Scientist: The target is an archaeal Activator of Hsp90 ATPase homologue 1/2-like C-terminal domain-containing protein: MAMSRPNLELVETARDRITIVADFPQLSPALLFDFWTSIDLLKKWWPPAAELQPELGGTYHFSWPKQDWHLRGKFSMFDRGKTLGFTWKWDHESIDVTRVTLLFHPMPNGGTKLTLLHEGYSKNSEAKKTRDEHIEGWTFFLRKLQEQGQEPKSLPS

The starting design is a 64-residue minibinder: GFEEARAYLKRVLEYLKEQDEEYYERFLKRFEKLDRAKKAGASKFLLPAIMTHMEDIFEDFLNR

The two are predicted to dock like this:
Amino acid sequence: MAMSRPNLELVETARDRITIVADFPQLSPALLFDFWTSIDLLKKWWPPAAELQPELGGTYHFSWPKQDWHLRGKFSMFDRGKTLGFTWKWDHESIDVTRVTLLFHPMPNGGTKLTLLHEGYSKNSEAKKTRDEHIEGWTFFLRKLQEQGQEPKSLPS
Amino acid sequence: GFEEARAYLKRVLEYLKEQDEEYYERFLKRFEKLDRAKKAGASKFLLPAIMTHMEDIFEDFLNR
């Protein structure tokens, strides 16, 4: 009987990459994709401020204005409801550019099984530490994203 | 910057200490983690996660 939180699983495949599989039973592939590519939907679960051109080759800039933190990149894959890919670089961090790929698979009943791949980490100790910290960050924020499908009253528009 | 955001969170911590021991202890655990992570040079992806977690704890308190 126990209905628990939607699945979120770290799939260990290589030390220079992160693989996470997460279920979004109440968000269709298209709607879940929009939570990554619409400014208003992004701000519900991740950055407090965002600018982006939601298209292949478009740029994005997510920011935390109070802390002066800035994440920037470009969309390298853009297929609504199927695949989103983007590069990843924080201003003033020594870690080289990495890449995120999101694969959206429909579930029975209209939900989505998301695969997140974060790749391109160097093999040095600093990059290994950053990878481990990114796992913790992804875990936290993906759980917040899962909450967006829980209560209709919490959704905008 | 970071120090201004931290100062706000510290004021929330002090407020919770006078209001509710369980919420205070949950918030304090995250505040100490924030300090350790910042001192260790943690990535800017982890720091927002810790701060957002703390804001969520306070919001839960306000809506209890």
């Amino acid at each position: 009987m126990a209905m628990s939180r939607p699945n979120l699983e770290l799939v260990e495949t290589a030390r220079d990459r992160i693989t996470i599989v997460a279920d979004f039973p109440q968000l269709s592939p298209a709607l879940l994709f929009d939570f990554w590519t619409s400014i208003d939907l992004l701000k519900k679960w991740w950055p407090p401020a965002a600018e982006l051109q939601p298209e292949l080759g478009g740029t994005y800039h997510f920011s935390w204005p109070k802390q002066d933190w800035h994440l920037r990149g470009k969309f390298s894959m853009f297929d609504r409801g199927k695949t989103l890919g983007f590069t990843w670089k924080w201003d003033h961090e020594s870690i080289d550019v990495t890449r995120v790929t999101l694969l959206f698979h429909p579930m029975p009943n209209g939900g989505t099984k998301l695969t997140l791949l974060h790749e391109g980490y160097s093999k040095n100790s600093e990059a290994k530490k950053t990878r481990d910290e990114h796992i913790e960050g992804w875990t936290f924020f993906l759980r917040k994203l899962q909450e967006q499908g829980q209560e209709p009253k919490s959704l905008p528009s | 910057g970071f120090e201004e955001a931290r100062a706000y969170l510290k004021r929330v911590l002090e407020y919770l200490k006078e209001q509710d021991e369980e919420y205070y202890e949950r918030f304090l655990k995250r505040f100490e983690k924030l300090d350790r992570a910042k001192k260790a040079g943690a990535s800017k992806f982890l720091l927002p996660a810790i701060m957002t977690h703390m804001e969520d704890i306070f919001e839960d308190f306000l809506n209890r």

Where do they meet?

Colleague: The binder's helix 3 lies against an aromatic patch that includes target W64, W69, W90, F140 and F141. Charged target residues such as K66, E133, E136 and K144 border it. All structures and binding effects here are computed, not measured.

Scientist: Take F2Y in the binder's helix 1, where phenylalanine rests against target W69. What is your best estimate: does it strengthen, weaken or preserve binding?

Colleague: Strengthens, by this estimate, so the variant becomes the running best. Tyrosine keeps the W69 contact. Its hydroxyl may suit a partly exposed position, but no new contact explains the gain.

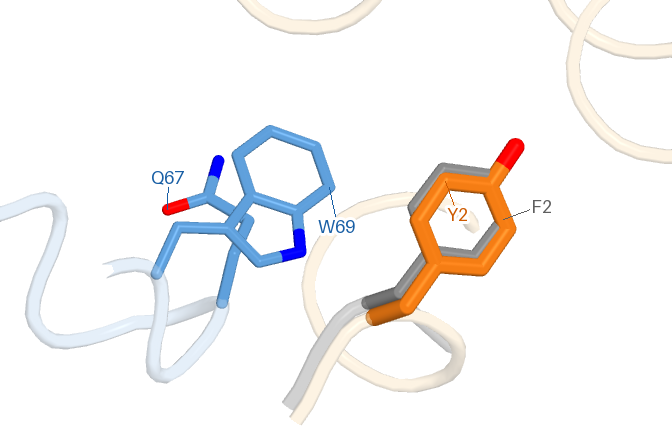
Binder F2Y beside target Q67 and W69, with the old side chain gray, the new one orange and target residues blue. Here and below, any dashes link polar atoms that lie close in one sampled model; the description keeps to bonds found in a majority of the models.

Scientist: Binder H53, in helix 3, touches target F140. With H53V, would binding suffer?

Colleague: Yes, predicted binding suffers badly. Valine still touches F140. Binder T52 loses target F141 and K144, while binder K44 gains a salt bridge to target E93. Perhaps a short, beta-branched side chain fits this helical position poorly.

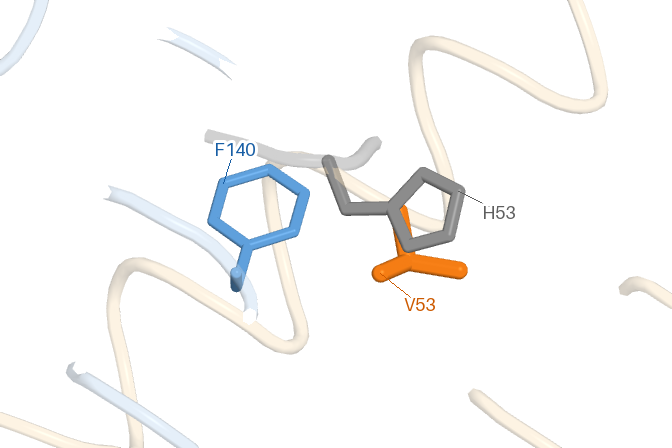
Binder H53V beside target F140.

Scientist: Binder A49, in helix 3, sits against target F140 and F141. Should I expect A49F to boost binding?

Colleague: No, expect a steep decline. The variant cannot be placed reliably on the target. Alanine probably fills a space too tight for a ring.

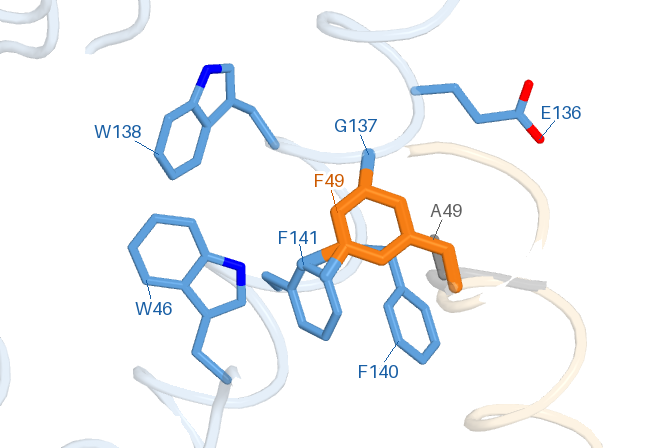
Binder A49F among target W46, E136, G137, W138, F140 and F141.

Scientist: Binder L46, in helix 3, lies along target E133 and E136. What is your estimate for L46R?

Colleague: It weakens binding, by this estimate. Arginine keeps both contacts and adds a salt bridge to E136, which apparently does not make up for losing leucine's hydrophobic surface.

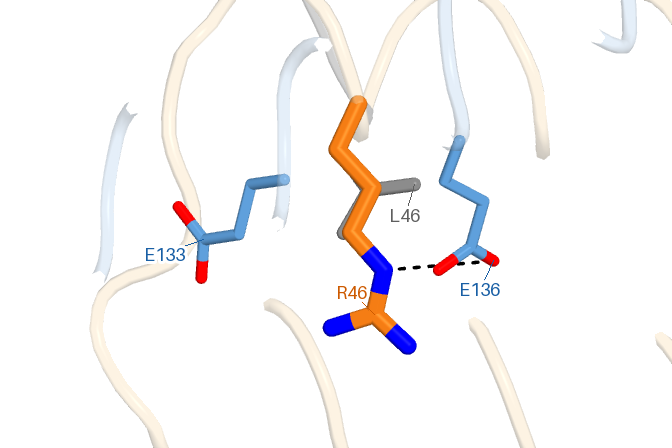
Binder L46R beside target E133 and E136.

Scientist: If L46E replaced that same leucine, would binding suffer?

Colleague: Yes, severely, according to the prediction. No dependable bound arrangement emerges, but repulsion from the two target glutamates is a plausible cause.

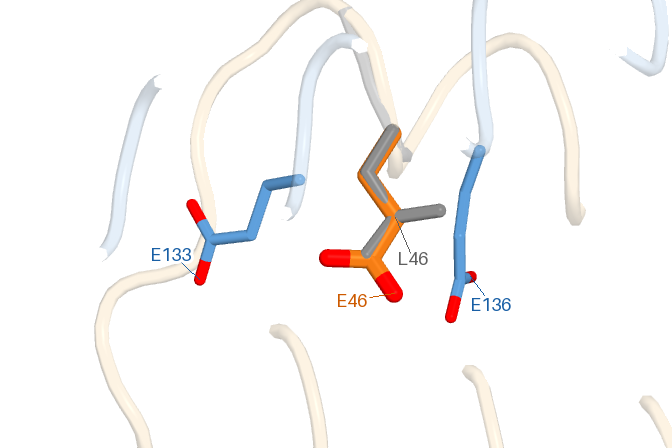
Binder L46E beside target E133 and E136.

Scientist: Binder L47, in helix 3, contacts target W69. Should I expect a boost from L47G?

Colleague: No, expect a large drop. The binding geometry becomes uncertain. Glycine removes the side chain that meets W69 and probably loosens the helix too.

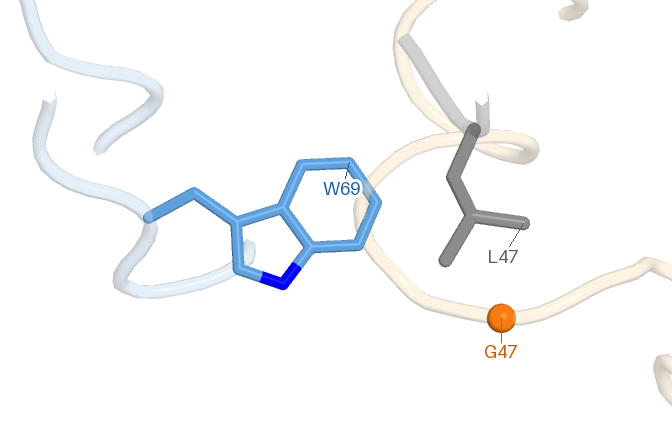
Binder L47G, laid onto the earlier design's pose, beside target W69.

Scientist: Binder F45, in helix 3, nestles among target W46, W88, W90, H134, G137, W138 and F141. Does F45W strengthen, weaken or preserve binding?

Colleague: Weakens it greatly, by this estimate. Tryptophan keeps those neighbours and hydrogen-bonds to the H134 backbone, and binder S43 gains a hydrogen bond to target E133. The contacts don't explain the loss, though the larger ring may strain the pocket.

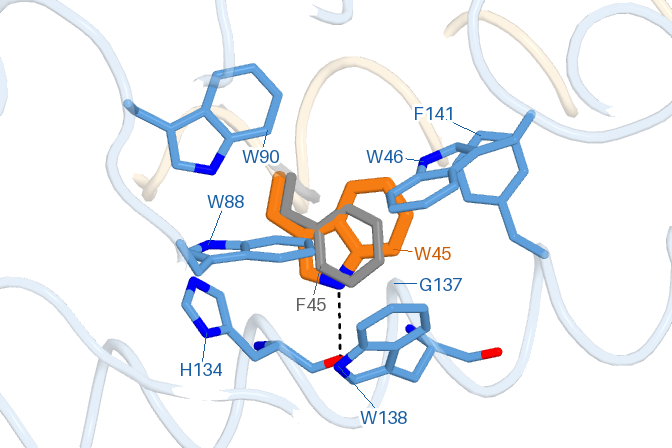
Binder F45W among target W46, W88, W90, H134, G137, W138 and F141.

Scientist: Binder D56, in helix 3, forms a salt bridge with target K144. Would binding suffer with D56Y?

Colleague: Yes, predicted binding falls sharply. Tyrosine leans on target F140 and K144, but the bridge disappears and binder T52 loses touch with K144. The charge pair seems worth more than added bulk.

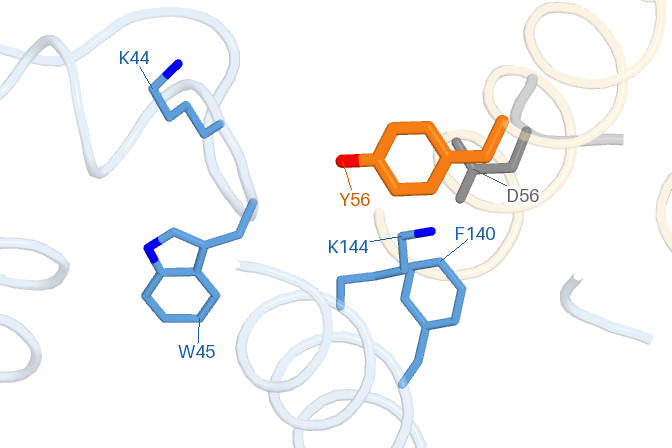
Binder D56Y with the target's K44, W45, F140 and K144.

Scientist: Binder Y8, in helix 1, has no consistent target partner. Should I expect Y8E to boost binding?

Colleague: Yes, a boost is predicted, and Y8E joins F2Y in the running best. Glutamate forms a salt bridge with target K66, probably anchoring helix 1.

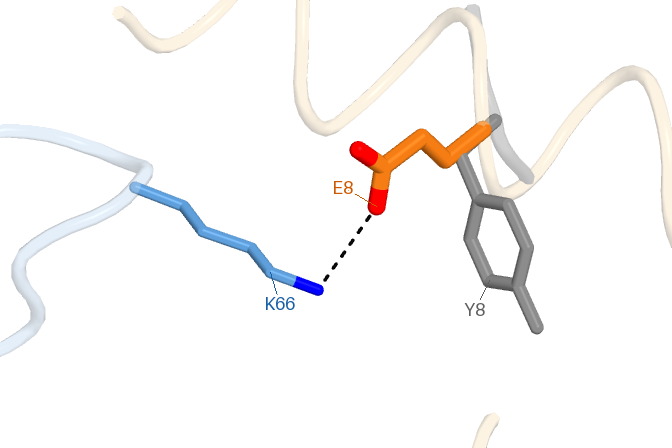
Binder Y8E beside target K66.

Scientist: Binder A40, in helix 2, hydrogen-bonds through its backbone to target K129. Your estimate for A40D?

Colleague: It preserves binding, by this estimate, so alanine stays. The bond persists, presumably because it needs no particular side chain.

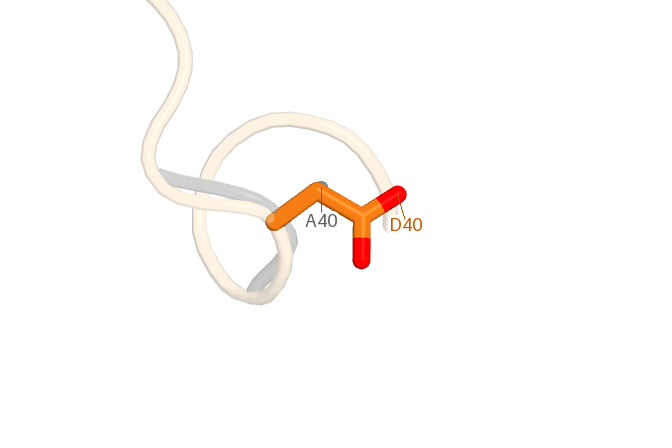
Binder A40D, with no target residue near enough to draw.

Scientist: Binder T52, in helix 3, meets target F140, F141 and K144. Would T52D hurt binding?

Colleague: No, predicted binding holds steady, and threonine stays. Aspartate keeps only F140, while binder K44 gains a salt bridge to target E93. These changes may offset each other, or the lost contacts may matter little.

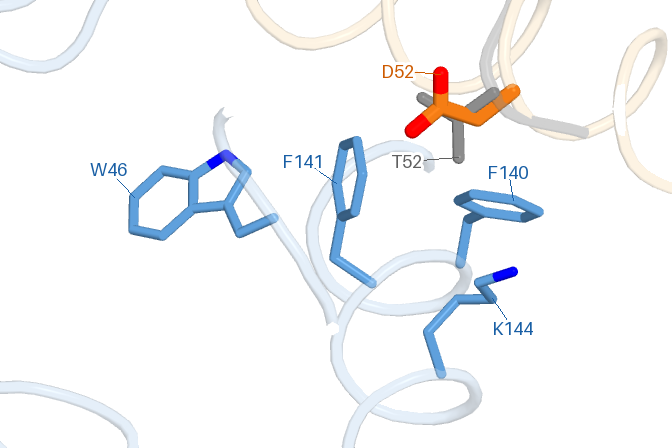
Binder T52D with target W46, F140, F141 and K144.

Scientist: Back in helix 1, binder Y2 rests on target W69. Should I expect Y2T to help?

Colleague: No, expect a decline. Threonine only grazes target K66 and Q67, and binder G1 loses its backbone hydrogen bond with K66. A ring against W69 probably holds this end in place.

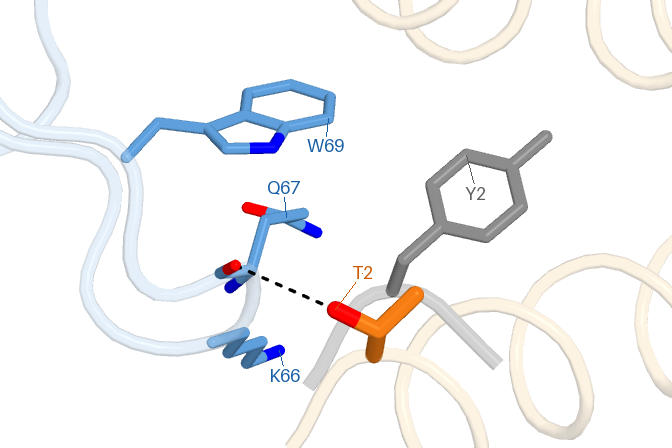
Binder Y2T with target K66, Q67 and W69.

Scientist: Binder P48, in helix 3, touches target W64, W69 and F141. Does P48V strengthen, weaken or preserve binding?

Colleague: Strengthens, by this estimate, and the running best takes it on. Valine keeps those partners and reaches target W90. Binder A5 and E8 settle against target K66, although binder M51 leaves W69. Valine may fill the aromatic hollow better, and it restores the backbone NH that proline lacks.

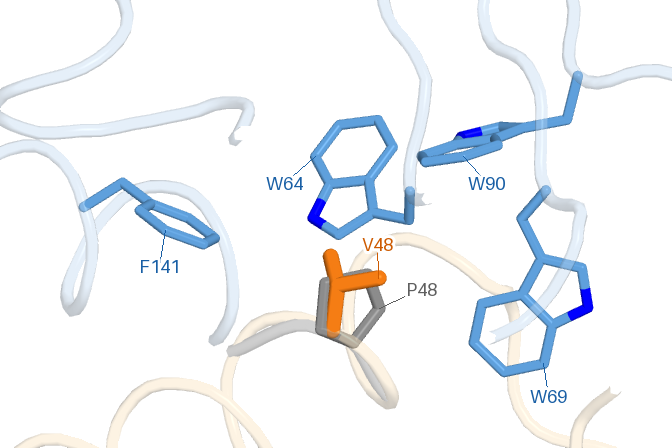
Binder P48V among target W64, W69, W90 and F141.

Scientist: Return to binder A40 and its backbone bond to target K129. Would binding suffer with A40F?

Colleague: No, it is predicted to hold steady, leaving the running best unchanged. Again only the backbone bond appears, suggesting the side chain contributes little.

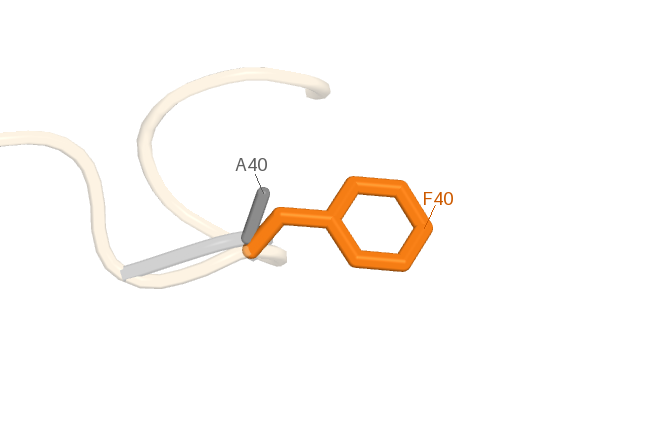
Binder A40F, with no target residue near enough to draw.

Scientist: Binder K44, in helix 3, lies against target W69, W90 and E93. It hydrogen-bonds to the target D91 backbone, and its own backbone bonds to E93. Should I expect a boost from K44L?

Colleague: No, expect little change, so lysine stays. Leucine loses the D91 bond, keeps the rest and adds target H92. Binder M51 and D56 gain packing against target W69 and K144 respectively, while binder A5 loses target K66 and binder V48 loses W90. Lysine's hydrocarbon stretch may do much of its work, and leucine can mimic that.

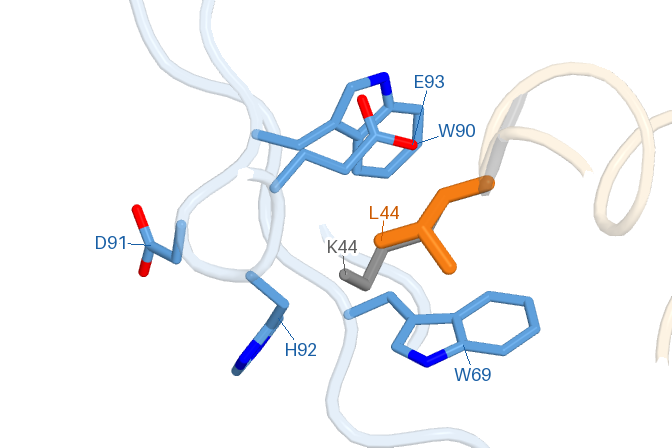
Binder K44L among target W69, W90, D91, H92 and E93.

Scientist: Binder R26, in helix 2, makes no lasting target contact. Your estimate for R26Y?

Colleague: Binding is preserved, by this estimate, and arginine stays. Tyrosine finds no regular partner either, probably because the position lies outside the interface.

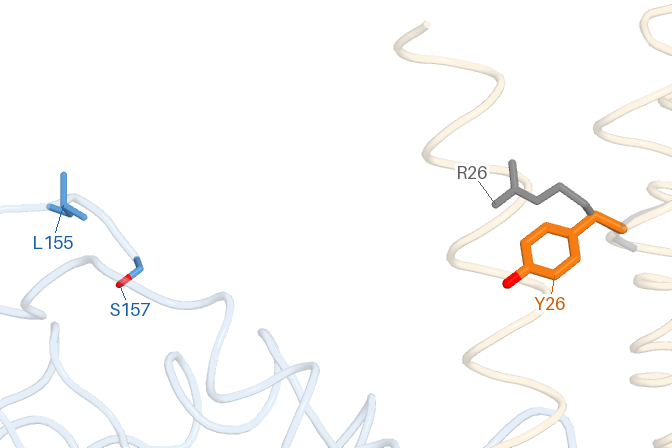
Binder R26Y with target L155 and S157.

Scientist: Binder H53 still touches target F140. Would binding suffer with H53M?

Colleague: No, modelled binding holds steady, and histidine stays. Methionine also meets F140. Like histidine, it is longer than valine and not beta-branched, which may explain why it is tolerated.

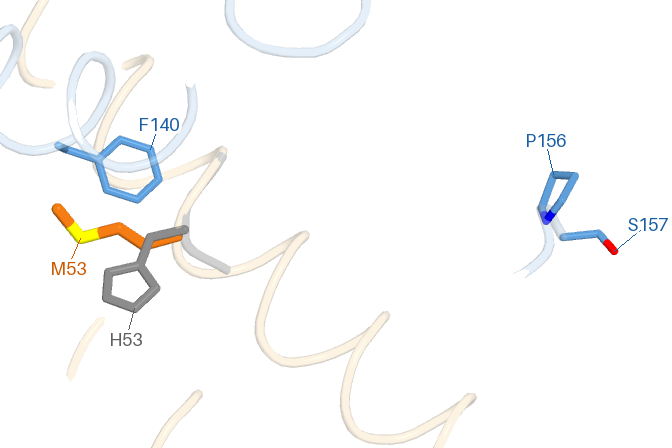
Binder H53M with target F140, P156 and S157.

Scientist: Should I expect a boost from R26E, reversing the charge on that unpartnered binder arginine?

Colleague: No, expect no real change, and it is not kept. Glutamate also lacks a stable target contact, so charge seems unimportant here.

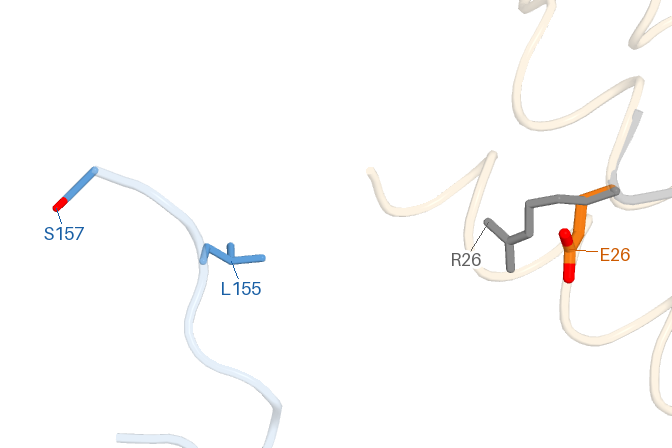
Binder R26E with target L155 and S157.

Scientist: Binder L46 still lies along target E133 and E136. Does L46Y strengthen, weaken or preserve binding?

Colleague: Preserves it, by this estimate, so leucine stays. Tyrosine keeps both contacts, though binder K33 loses its salt bridge to E136. Given the arginine and glutamate variants, this position seems to prefer uncharged bulk.

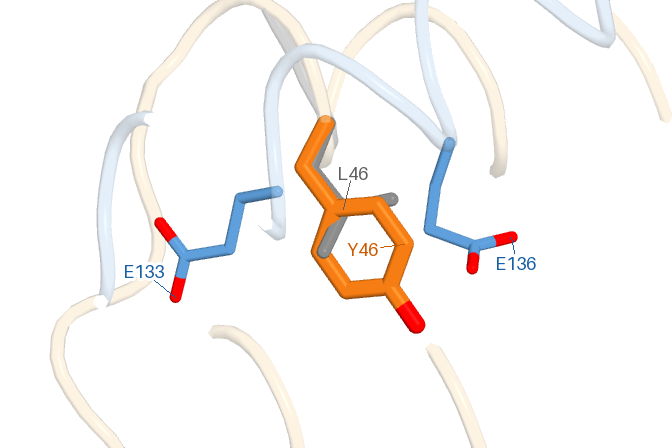
Binder L46Y beside target E133 and E136.

Scientist: Which design is best overall?

Colleague: The one with the substitutions F2Y, Y8E and P48V. It is predicted to bind far better than the start, with a confidently modelled interface: GYEEARAELKRVLEYLKEQDEEYYERFLKRFEKLDRAKKAGASKFLLVAIMTHMEDIFEDFLNR

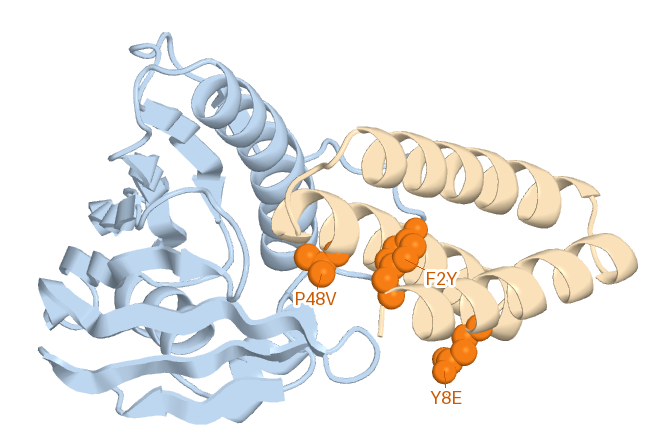
The final complex, with the target pale blue, the binder pale orange and side chains that differ from the start as orange spheres.

Scientist: So what does this target want from a binder?

Colleague: The predictions favor a closely fitted helix 3: phenylalanine at binder position 45 in the aromatic pocket, leucine at 47, valine at 48 and a small alanine at 49. Position 46 suits leucine or tyrosine, 44 accepts lysine or leucine, and 53 takes histidine or methionine.

Around that core, they favor an aromatic ring at binder position 2, preferably tyrosine, against target W69, and acids at 8 and 56 to pair with target K66 and K144. Binder positions 26, 40 and 52 tolerate the substitutions tried.

They argue against enlarging 45 or 49, charging 46, placing glycine at 47 or valine at 53, and giving up the ring at 2 or the salt bridge at 56.